Substitutions in a nanobody against a viral metagenome protein

A tryptophan sits among the helical residues that make up this site, with a leucine, a valine, a histidine and several charged side chains for company. The target was a globin family profile domain-containing protein from a viral metagenome, possibly just one domain of it, and the binder was a 112-residue nanobody. All structures and outcomes here were computed, not measured.

Target sequence: MSETDILIEFKTSLINFFDELIDQFPNEGDLIVIRIFLKDQIPIKDIMDIFLLKINKDDQHLKKMVKERNESFFLDHNIFDSLGRDRINHFKKIWRSGNLDQEDKLVIWKWVDLFIHISDKYVKAKNP

Starting nanobody: EVQLVESGGGLVQAGGSLRLSCVASGITSRLLELAWYRQPPGNERDWVATIGNAGFYSADSVKGRFTVSRDNAKNTLYLQMNSLEPEDTATYYCWDGMDIIWGQGTLVTVSS

The two are predicted to dock like this:
């Protein structure tokens, strides 16, 4: 629909994702900081623009690796590092801890699929 | 596989209220993000509202008039529509963000 509505949709989905992470990892204070940052501190268009740069890099290589669920590539090329440079290592720590089982990881992959889907809608809305 | 079935659409007069339901069925792991969209006659599908576990967000055009809720035990999403206007006339679709699927839609007609 409108670019603005798609950006609000993207922001809503990102906040929901971090709310799920906070629910599972309530002692990880960095997740709460990221959630506040997303809601109140950064224009969502900037986050979308950086996200699009990352997924379209190298002939959409990241997009292909996400489709294949390539864990090693995903952890080394985190599409969320635009939210804070030092927070990538924290995400890697959570992912590699014993606290995420295989179903948890599948759910995270589904969230990434959703973010890519919304970004594709955004690009389509800009270039009808 | 997950299937979404909307219900509760119909004809209502302007100023009235209507409650839509969306029941998810099939084998599903979790319904972590659900949304309502609507498609006015002759127009594109527009976002209405999205709900997660902590609350919901809605488009400005329906803010304050529409409320989204869910019953996790019944795998059901609700859209409460109040103060309906003729411009709210549309087919309303349920959306499951985790499985990236649509329901079949339910028609709401708001007469003046």
């Amino acid at each position: 629909m409108s670019e603005t509505d798609i950006l609000i949709e993207f922001k809503t989905s990102l906040i929901n994702f971090f709310d799920e992470l906070i629910d599972q990892f309530p002692n990880e204070g960095d997740l709460i900081v990221i959630r506040i940052f997303l809601k109140d501190q950064i224009p969502i268009k900037d986050i979308m623009d950086i996200f699009l740069l990352k997924i379209n890099k190298d002939d959409q290589h990241l997009k292909k690796m996400v489709k294949e669920r390539n864990e090693s590539f995903f952890l080394d090329h985190n599409i969320f590092d635009s939210l804070g440079r030092d927070r990538i290592n924290h995400f890697k720590k959570i992912w590699r801890s014993g606290n995420l089982d295989q179903e948890d990881k599948l759910v995270i992959w589904k969230w990434v699929d959703l973010f890519i889907h919304i970004s594709d809608k955004y690009v389509k809305a800009k270039n009808p | 596989e997950v299937q979404l079935v909307e219900s509760g659409g119909g004809l209502v007069q302007a100023g009235g209220s209507l409650r839509l339901s969306c029941v998810a069925s099939g084998i599903t792991s979790r319904l972590l993000e659900l949304a309502w969209y609507r498609q006015p006659p002759g127009n594109e599908r527009d976002w209405v509202a999205t709900i997660g576990n902590a609350g919901f967000y809605s488009a400005d055009s329906v803010k304050g008039r529409f409320t989204v809720s869910r019953d996790n035990a019944k795998n059901t999403l609700y859209l409460q529509m109040n103060s309906l206007e003729p411009e709210d006339t549309a087919t309303y679709y349920c959306w499951d963000g985790m499985d990236i699927i649509w329901g079949q839609g339910t028609l709401v007609t708001v007469s003046s």

Numbering is sequential along each chain and follows no antibody scheme. In the starting model, the binder's L32, E33 and M98 lay against that tryptophan, the target's W111. E33 also hydrogen bonded to the target's S13 and N16, while the binder's R30 and D99 formed salt bridges with the target's E20 and K110, respectively. Substitutions always refer to the binder, and each design was compared with the template, meaning the best design up to that point.

On a first pass, M98L seemed to help predicted binding. This CDR3 methionine had rested on the target's W111, and leucine kept that contact while also packing against K110. A branched, less flexible side chain plausibly sat better between the indole ring and the nonpolar stem of the lysine. CDR1 rearranged too: L31 picked up the target's E20 and W111, while L32 left W111, S29 lost its hydrogen bond to K110 and R30 lost its salt bridge with E20. This design became the template.

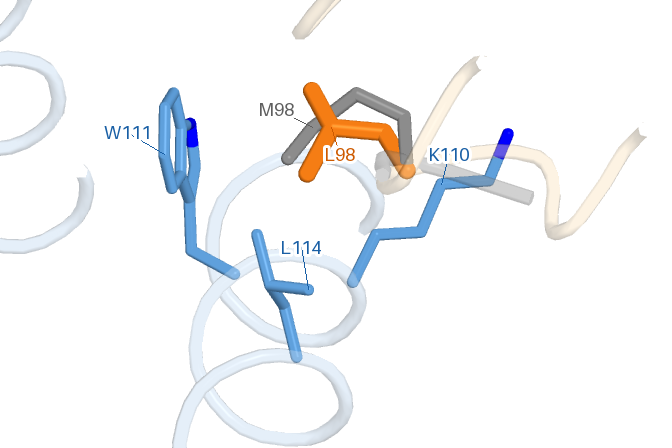
M98L beside the target's K110, W111 and L114, with the old side chain in gray, the new one in orange and target residues in blue. Throughout, dashed lines are the polar contacts of just the one model drawn; the text counts only contacts that most of the models share.

Introduced into this binder, I100F was a predicted improvement. The CDR3 isoleucine had touched the target's D113 and H117 at the start but had no steady contact in the template. Phenylalanine packed against D113, L114 and H117, so its longer reach probably let it cover a stretch of helix that isoleucine met only unreliably. The binder's E33 also gained contact with L114, while L31 let go of W111. F100 was carried forward alongside L98.

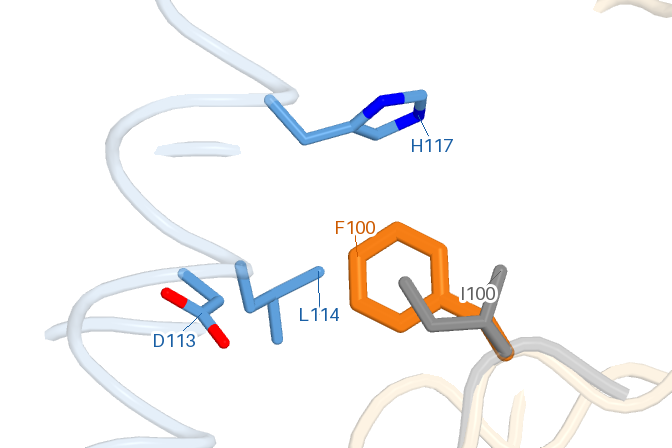
I100F with the target's D113, L114 and H117.

The binder bearing E33N was predicted to perform like the template. In CDR1, glutamate had hydrogen bonded to the target's S13 and N16 and packed against S13, W111 and L114. The shorter asparagine kept only the N16 bond and the W111 packing. That suggested a neutral polar group could do the job without the negative charge. The template kept E33.

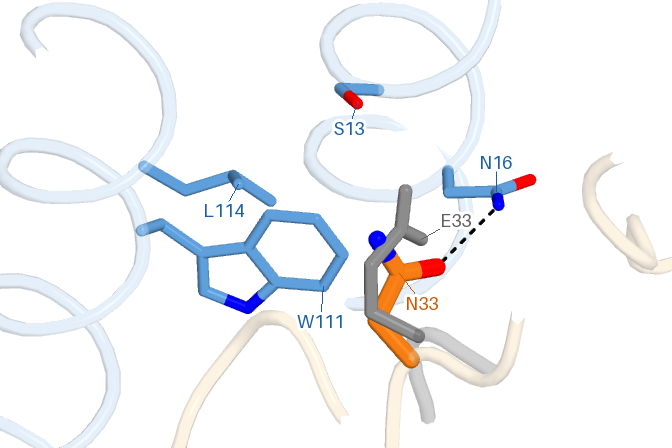
E33N with the target's S13, N16, W111 and L114.

After L32F, G52S and G97E together, predicted binding fell sharply. The nanobody settled in a different pose. Position 32 in CDR1 had no steady contact before or after. Position 52 in CDR2 went from grazing the target's N16 to grazing E9, and position 97 in CDR3 from grazing L114 to grazing H117. Replacing glycines can crowd an interface or restrict a loop's backbone, but no single substitution could be blamed. All were dropped.

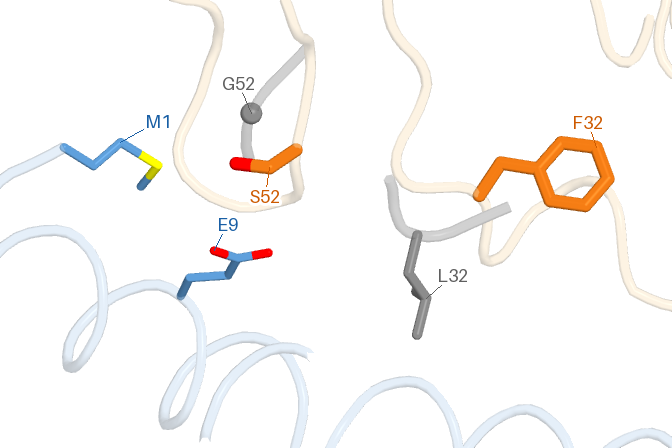
L32F and G52S with the target's M1 and E9, the old binder laid onto the new pose.

With A59G, L98Y and D99A made together, modelled recognition of the target deteriorated badly. In the template, A59 of CDR2 had packed on the target's D5, L98 on K110 and W111, and D99 of CDR3 had formed a salt bridge with K110. The variant could not be placed with confidence, so there were no new contacts to interpret. It had given up a methyl group, a compact hydrophobe and a complementary charge at once, and any of those might have mattered. The template stood.

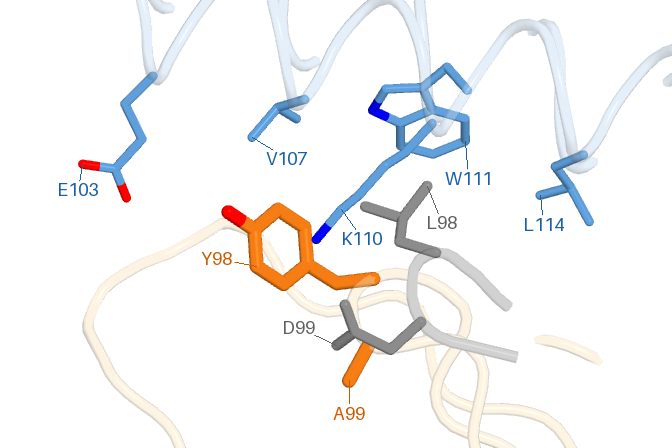
L98Y and D99A, laid onto the earlier design's pose, with the target's E103, V107, K110, W111 and L114.

The predicted effect of S58A on binding was null. This CDR2 position only brushed the target's I8, whether as serine or alanine. The hydroxyl had no evident partner on the target, so removing it presumably cost nothing. S58 stayed.

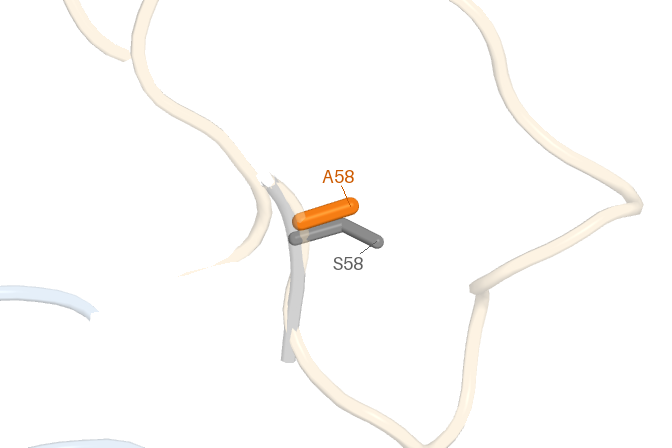
S58A, with no target residue close enough to be drawn.

At a glance, F100M looked neutral for predicted binding. Methionine held on to the target's D113 and H117 but lacked phenylalanine's contact with L114. Apparently neither the aromatic ring nor that contact was essential. Both side chains extend farther than isoleucine, which fitted the idea that this spot wanted a hydrophobe with reach. The template retained F100.

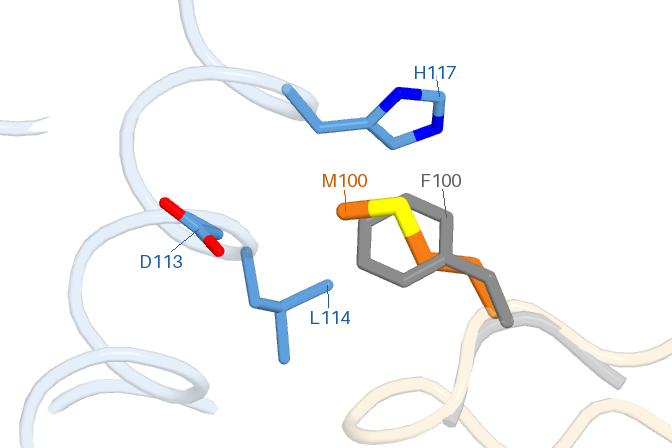
F100M with the target's D113, L114 and H117.

Put into the template, R30K was a neutral change for computed binding. The CDR1 arginine had by then paired with the target's D104, whereas lysine found no steady partner despite carrying the same charge. Exposed salt bridges compete with water, which may be why this one could go unnoticed. R30 remained.

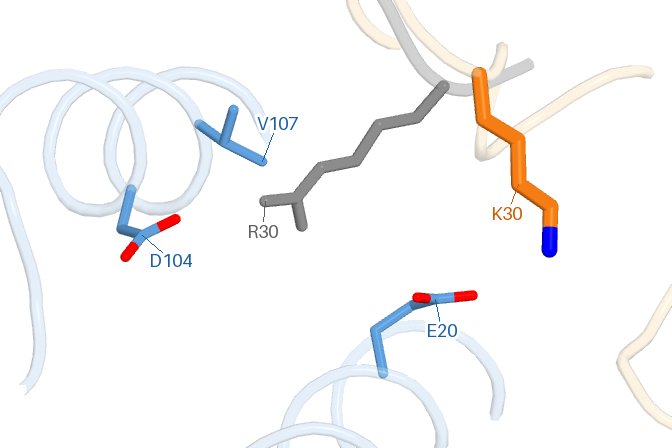
R30K with the target's E20, D104 and V107.

The design bearing L34M, N53R and Y57G outperformed the template in the predictions. In CDR2, N53 had only skimmed the target's N16 and D19, while arginine packed against E20 and D23 and formed salt bridges with them. Those acids lie about a helical turn apart, a good arrangement for a long, positively charged side chain. Position 34 in CDR1 made no steady contact either way, and Y57G in CDR2 gave up packing on the target's T12. The binder also lost its salt bridges from R30 to D104 and from E44 to K124. R53 was the likeliest source of the gain, though it was not tested alone. All three substitutions entered the template.

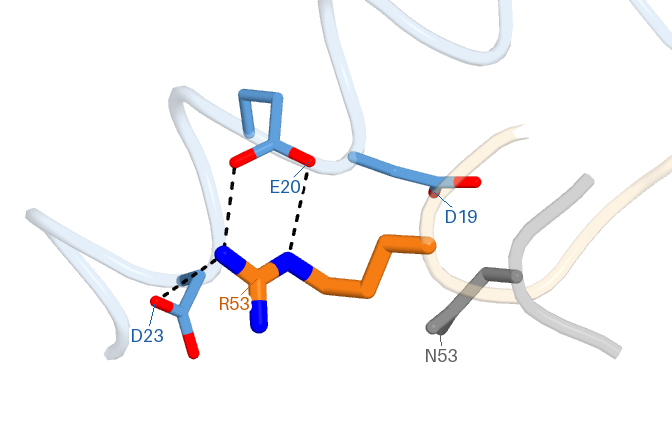
N53R with the target's D19, E20 and D23.

Predicted binding after G57N was unchanged, tentatively. Glycine had hardly reached the target's T12, and asparagine both packed on it and hydrogen bonded to it. The binder's R30 also recovered its salt bridge with D104. The extra contacts brought no clear benefit, perhaps because a polar group pays for a new hydrogen bond by shedding water. G57 was kept.

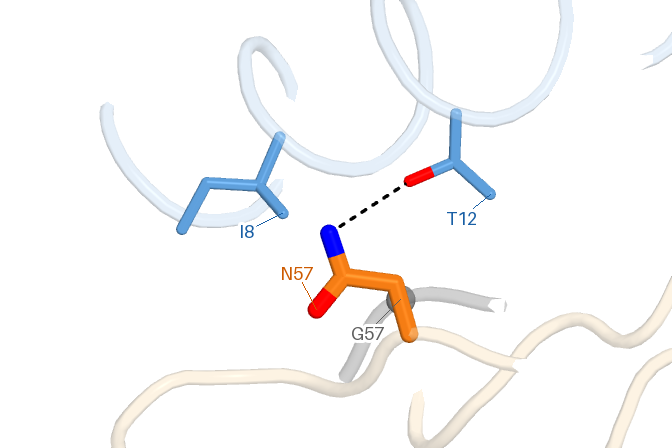
G57N with the target's I8 and T12.

When G52L, R53H and L98Y were combined, modelled recognition of the target deteriorated. L52 packed on the target's T12, I15 and N16, far more than glycine had done. H53 packed on D19 and E20 and hydrogen bonded to D23, but the arginine's salt bridges were gone, as one would expect for a shorter, mostly uncharged side chain. Y98 kept K110 and lost W111, although the binder's L32 moved onto both. Lost charge pairing and a poor fit at 98 were each plausible causes, and this design could not separate them. None was retained.

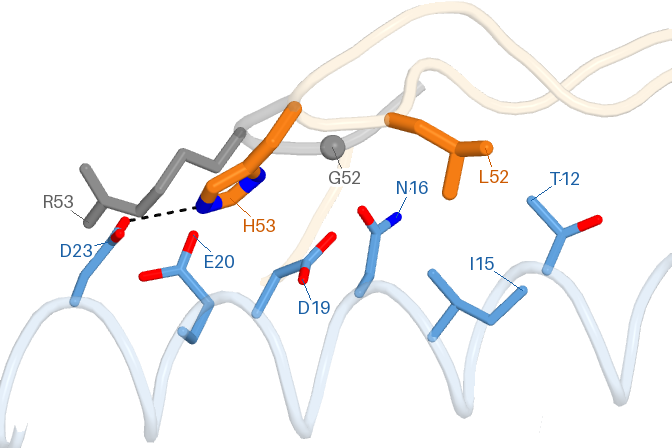
R53H and G52L with the target's T12, I15, N16, D19, E20 and D23.

On the template containing R53, the computed effect of E33N was null. This time asparagine preserved glutamate's hydrogen bonds to the target's S13 and N16, kept the packing on S13 and W111, and added L114. An amide seemed as suitable as a carboxylate for these uncharged polar partners. E33 stayed in place.

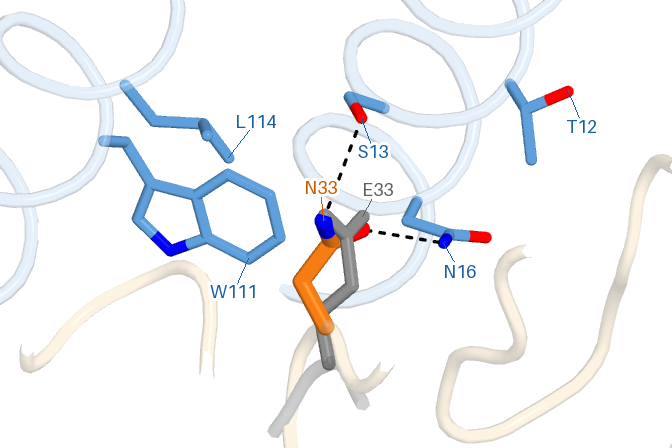
E33N with the target's T12, S13, N16, W111 and L114.

A quick look at G57T suggested no change in predicted binding. Threonine restored packing on the target's T12, while the binder's R53 traded its packing on E20 for D19. With glycine, asparagine and threonine all scoring alike, contact from here to T12 looked optional. The template was left alone.

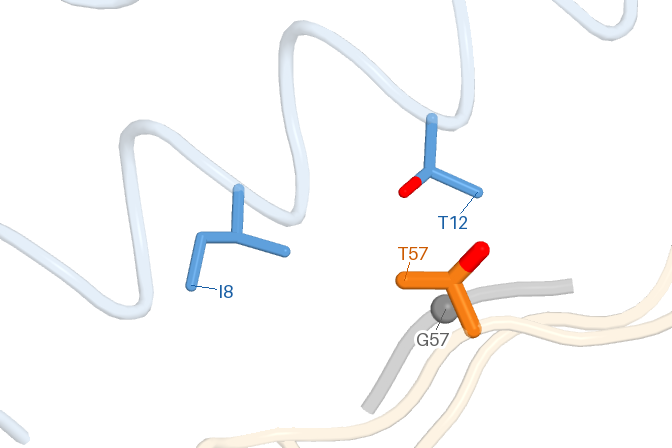
G57T with the target's I8 and T12.

In this binder, L98I was predicted to be a neutral change. Isoleucine packed against the target's K110 and W111 just as leucine had. The two have the same volume and are both branched, so the position of the branch apparently mattered little. L98 was kept.

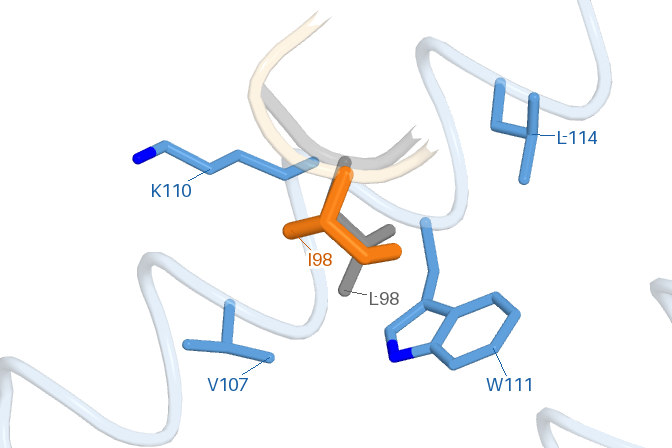
L98I with the target's V107, K110, W111 and L114.

The binder carrying L98F was predicted to underperform the template. Phenylalanine still packed against the target's K110 and W111, and the binder's W95 even gained L114 and H117, so the contacts alone did not explain the decline. My inference was that a broad, rigid ring fitted this space less well than a compact branched chain. That agreed with the poor designs containing Y98, although those had other substitutions too. The template kept leucine.

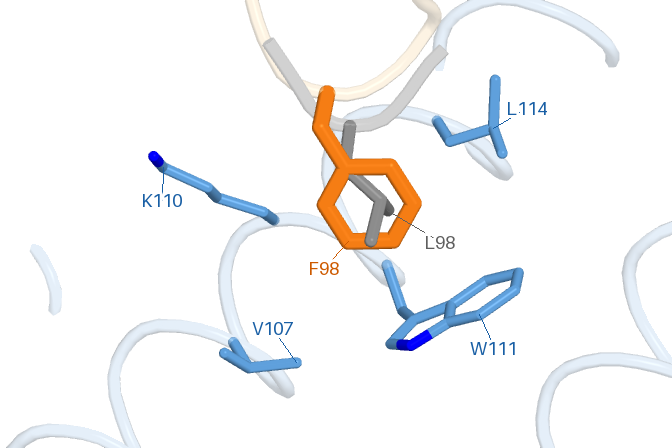
L98F with the target's V107, K110, W111 and L114.

After R30N, computed binding appeared unchanged. In this template the arginine merely brushed the target's V107, and asparagine was similarly loose near V107 and K110. With no firm interaction to lose, the positive charge seemed dispensable. The substitution was not carried forward.

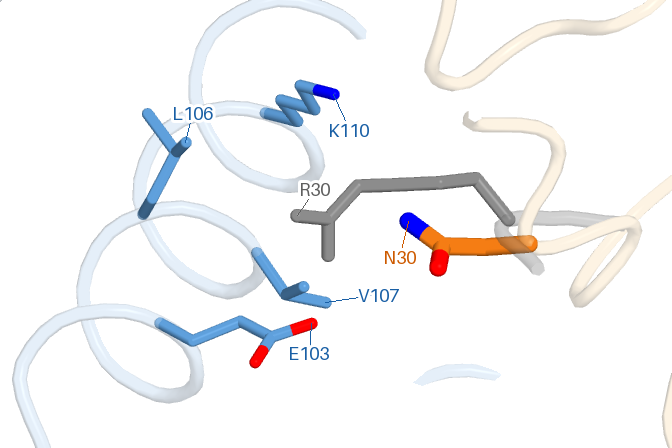
R30N with the target's E103, L106, V107 and K110.

With E33N, G55N and S58L in place, predicted recognition of the target continued unaltered. N33 again bonded to the target's S13 and N16 and packed on S13, W111 and L114. In CDR2, G55 had only skirted N16 and D19, whereas N55 packed on I15 and hydrogen bonded to N16, K39 and the backbone of T12. L58 reached I8 no better than serine had. The richer polar network gave no net gain, though opposing effects could have cancelled. The template stood.

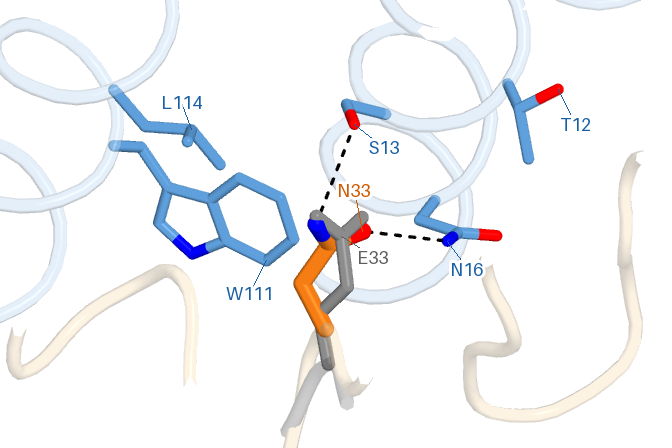
E33N with the target's T12, S13, N16, W111 and L114.

The effect of R30W on modelled binding was null. Arginine's slight brush with the target's V107 gave way to a tryptophan with no steady contact at all. The large ring presumably had no surface to bury itself against, in keeping with a position at the rim of the interface. R30 was retained.

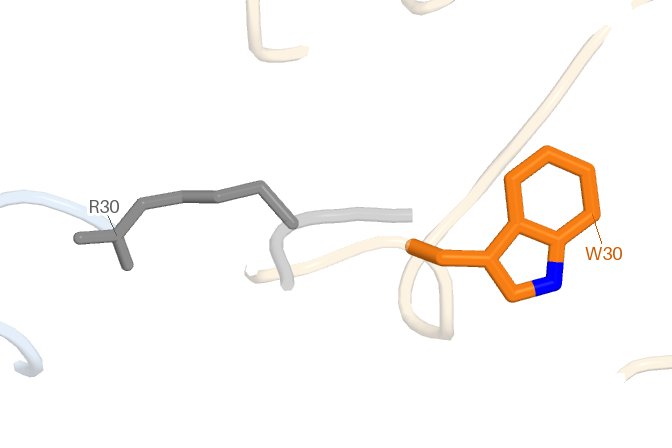
R30W, the old binder laid onto the new pose, with no target residue close enough to be drawn.

The best design overall carried L34M, N53R, Y57G, M98L and I100F. It was predicted to bind far better than the starting nanobody, with a confidently modelled interface.

Final nanobody: EVQLVESGGGLVQAGGSLRLSCVASGITSRLLEMAWYRQPPGNERDWVATIGRAGFGSADSVKGRFTVSRDNAKNTLYLQMNSLEPEDTATYYCWDGLDFIWGQGTLVTVSS

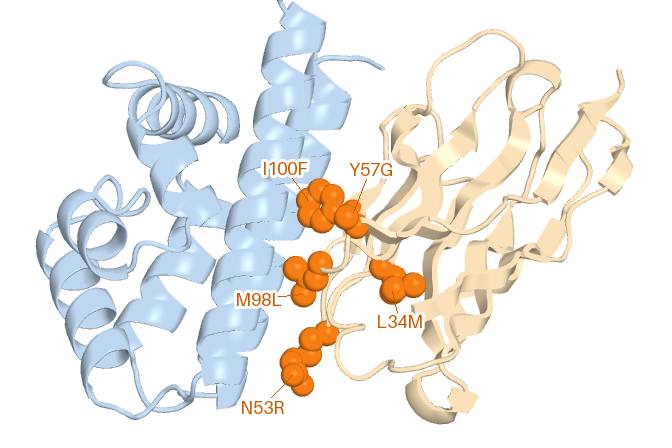
The whole final complex, with the target in pale blue, the binder in pale orange and the side chains that differ from the start as orange spheres.

For this target, the predictions favored a compact, branched hydrophobe at binder position 98, leucine or isoleucine, against the target's K110 and W111. At 100 they favored a longer hydrophobe, phenylalanine or methionine, against D113 and H117. Arginine at 53 suited the acidic E20 and D23, although that evidence came from combined substitutions. At 33, either glutamate or asparagine served as a hydrogen-bonding partner for S13 and N16 while resting on W111.

The final model also relied on contacts that were never tested singly. The binder's D99 paired with the target's K110, L32 lay on E20, T50 on T12 and A59 on D5. From the framework, Y37 hydrogen bonded to E9 and K121, W47 covered M1, D5, I8 and E9, and D46 and D60 bonded to M1 and D5, respectively. I would preserve these by default.

The predictions argued against aromatic rings at 98. More tentatively, they advised against replacing the glycines at 52 and 97 or removing the charges at 53 and 99, since those changes appeared only in combinations that fared poorly. Positions 30, 57 and 58 accepted varied side chains without a predicted gain, and adding contacts around the target's T12 was not enough to produce one.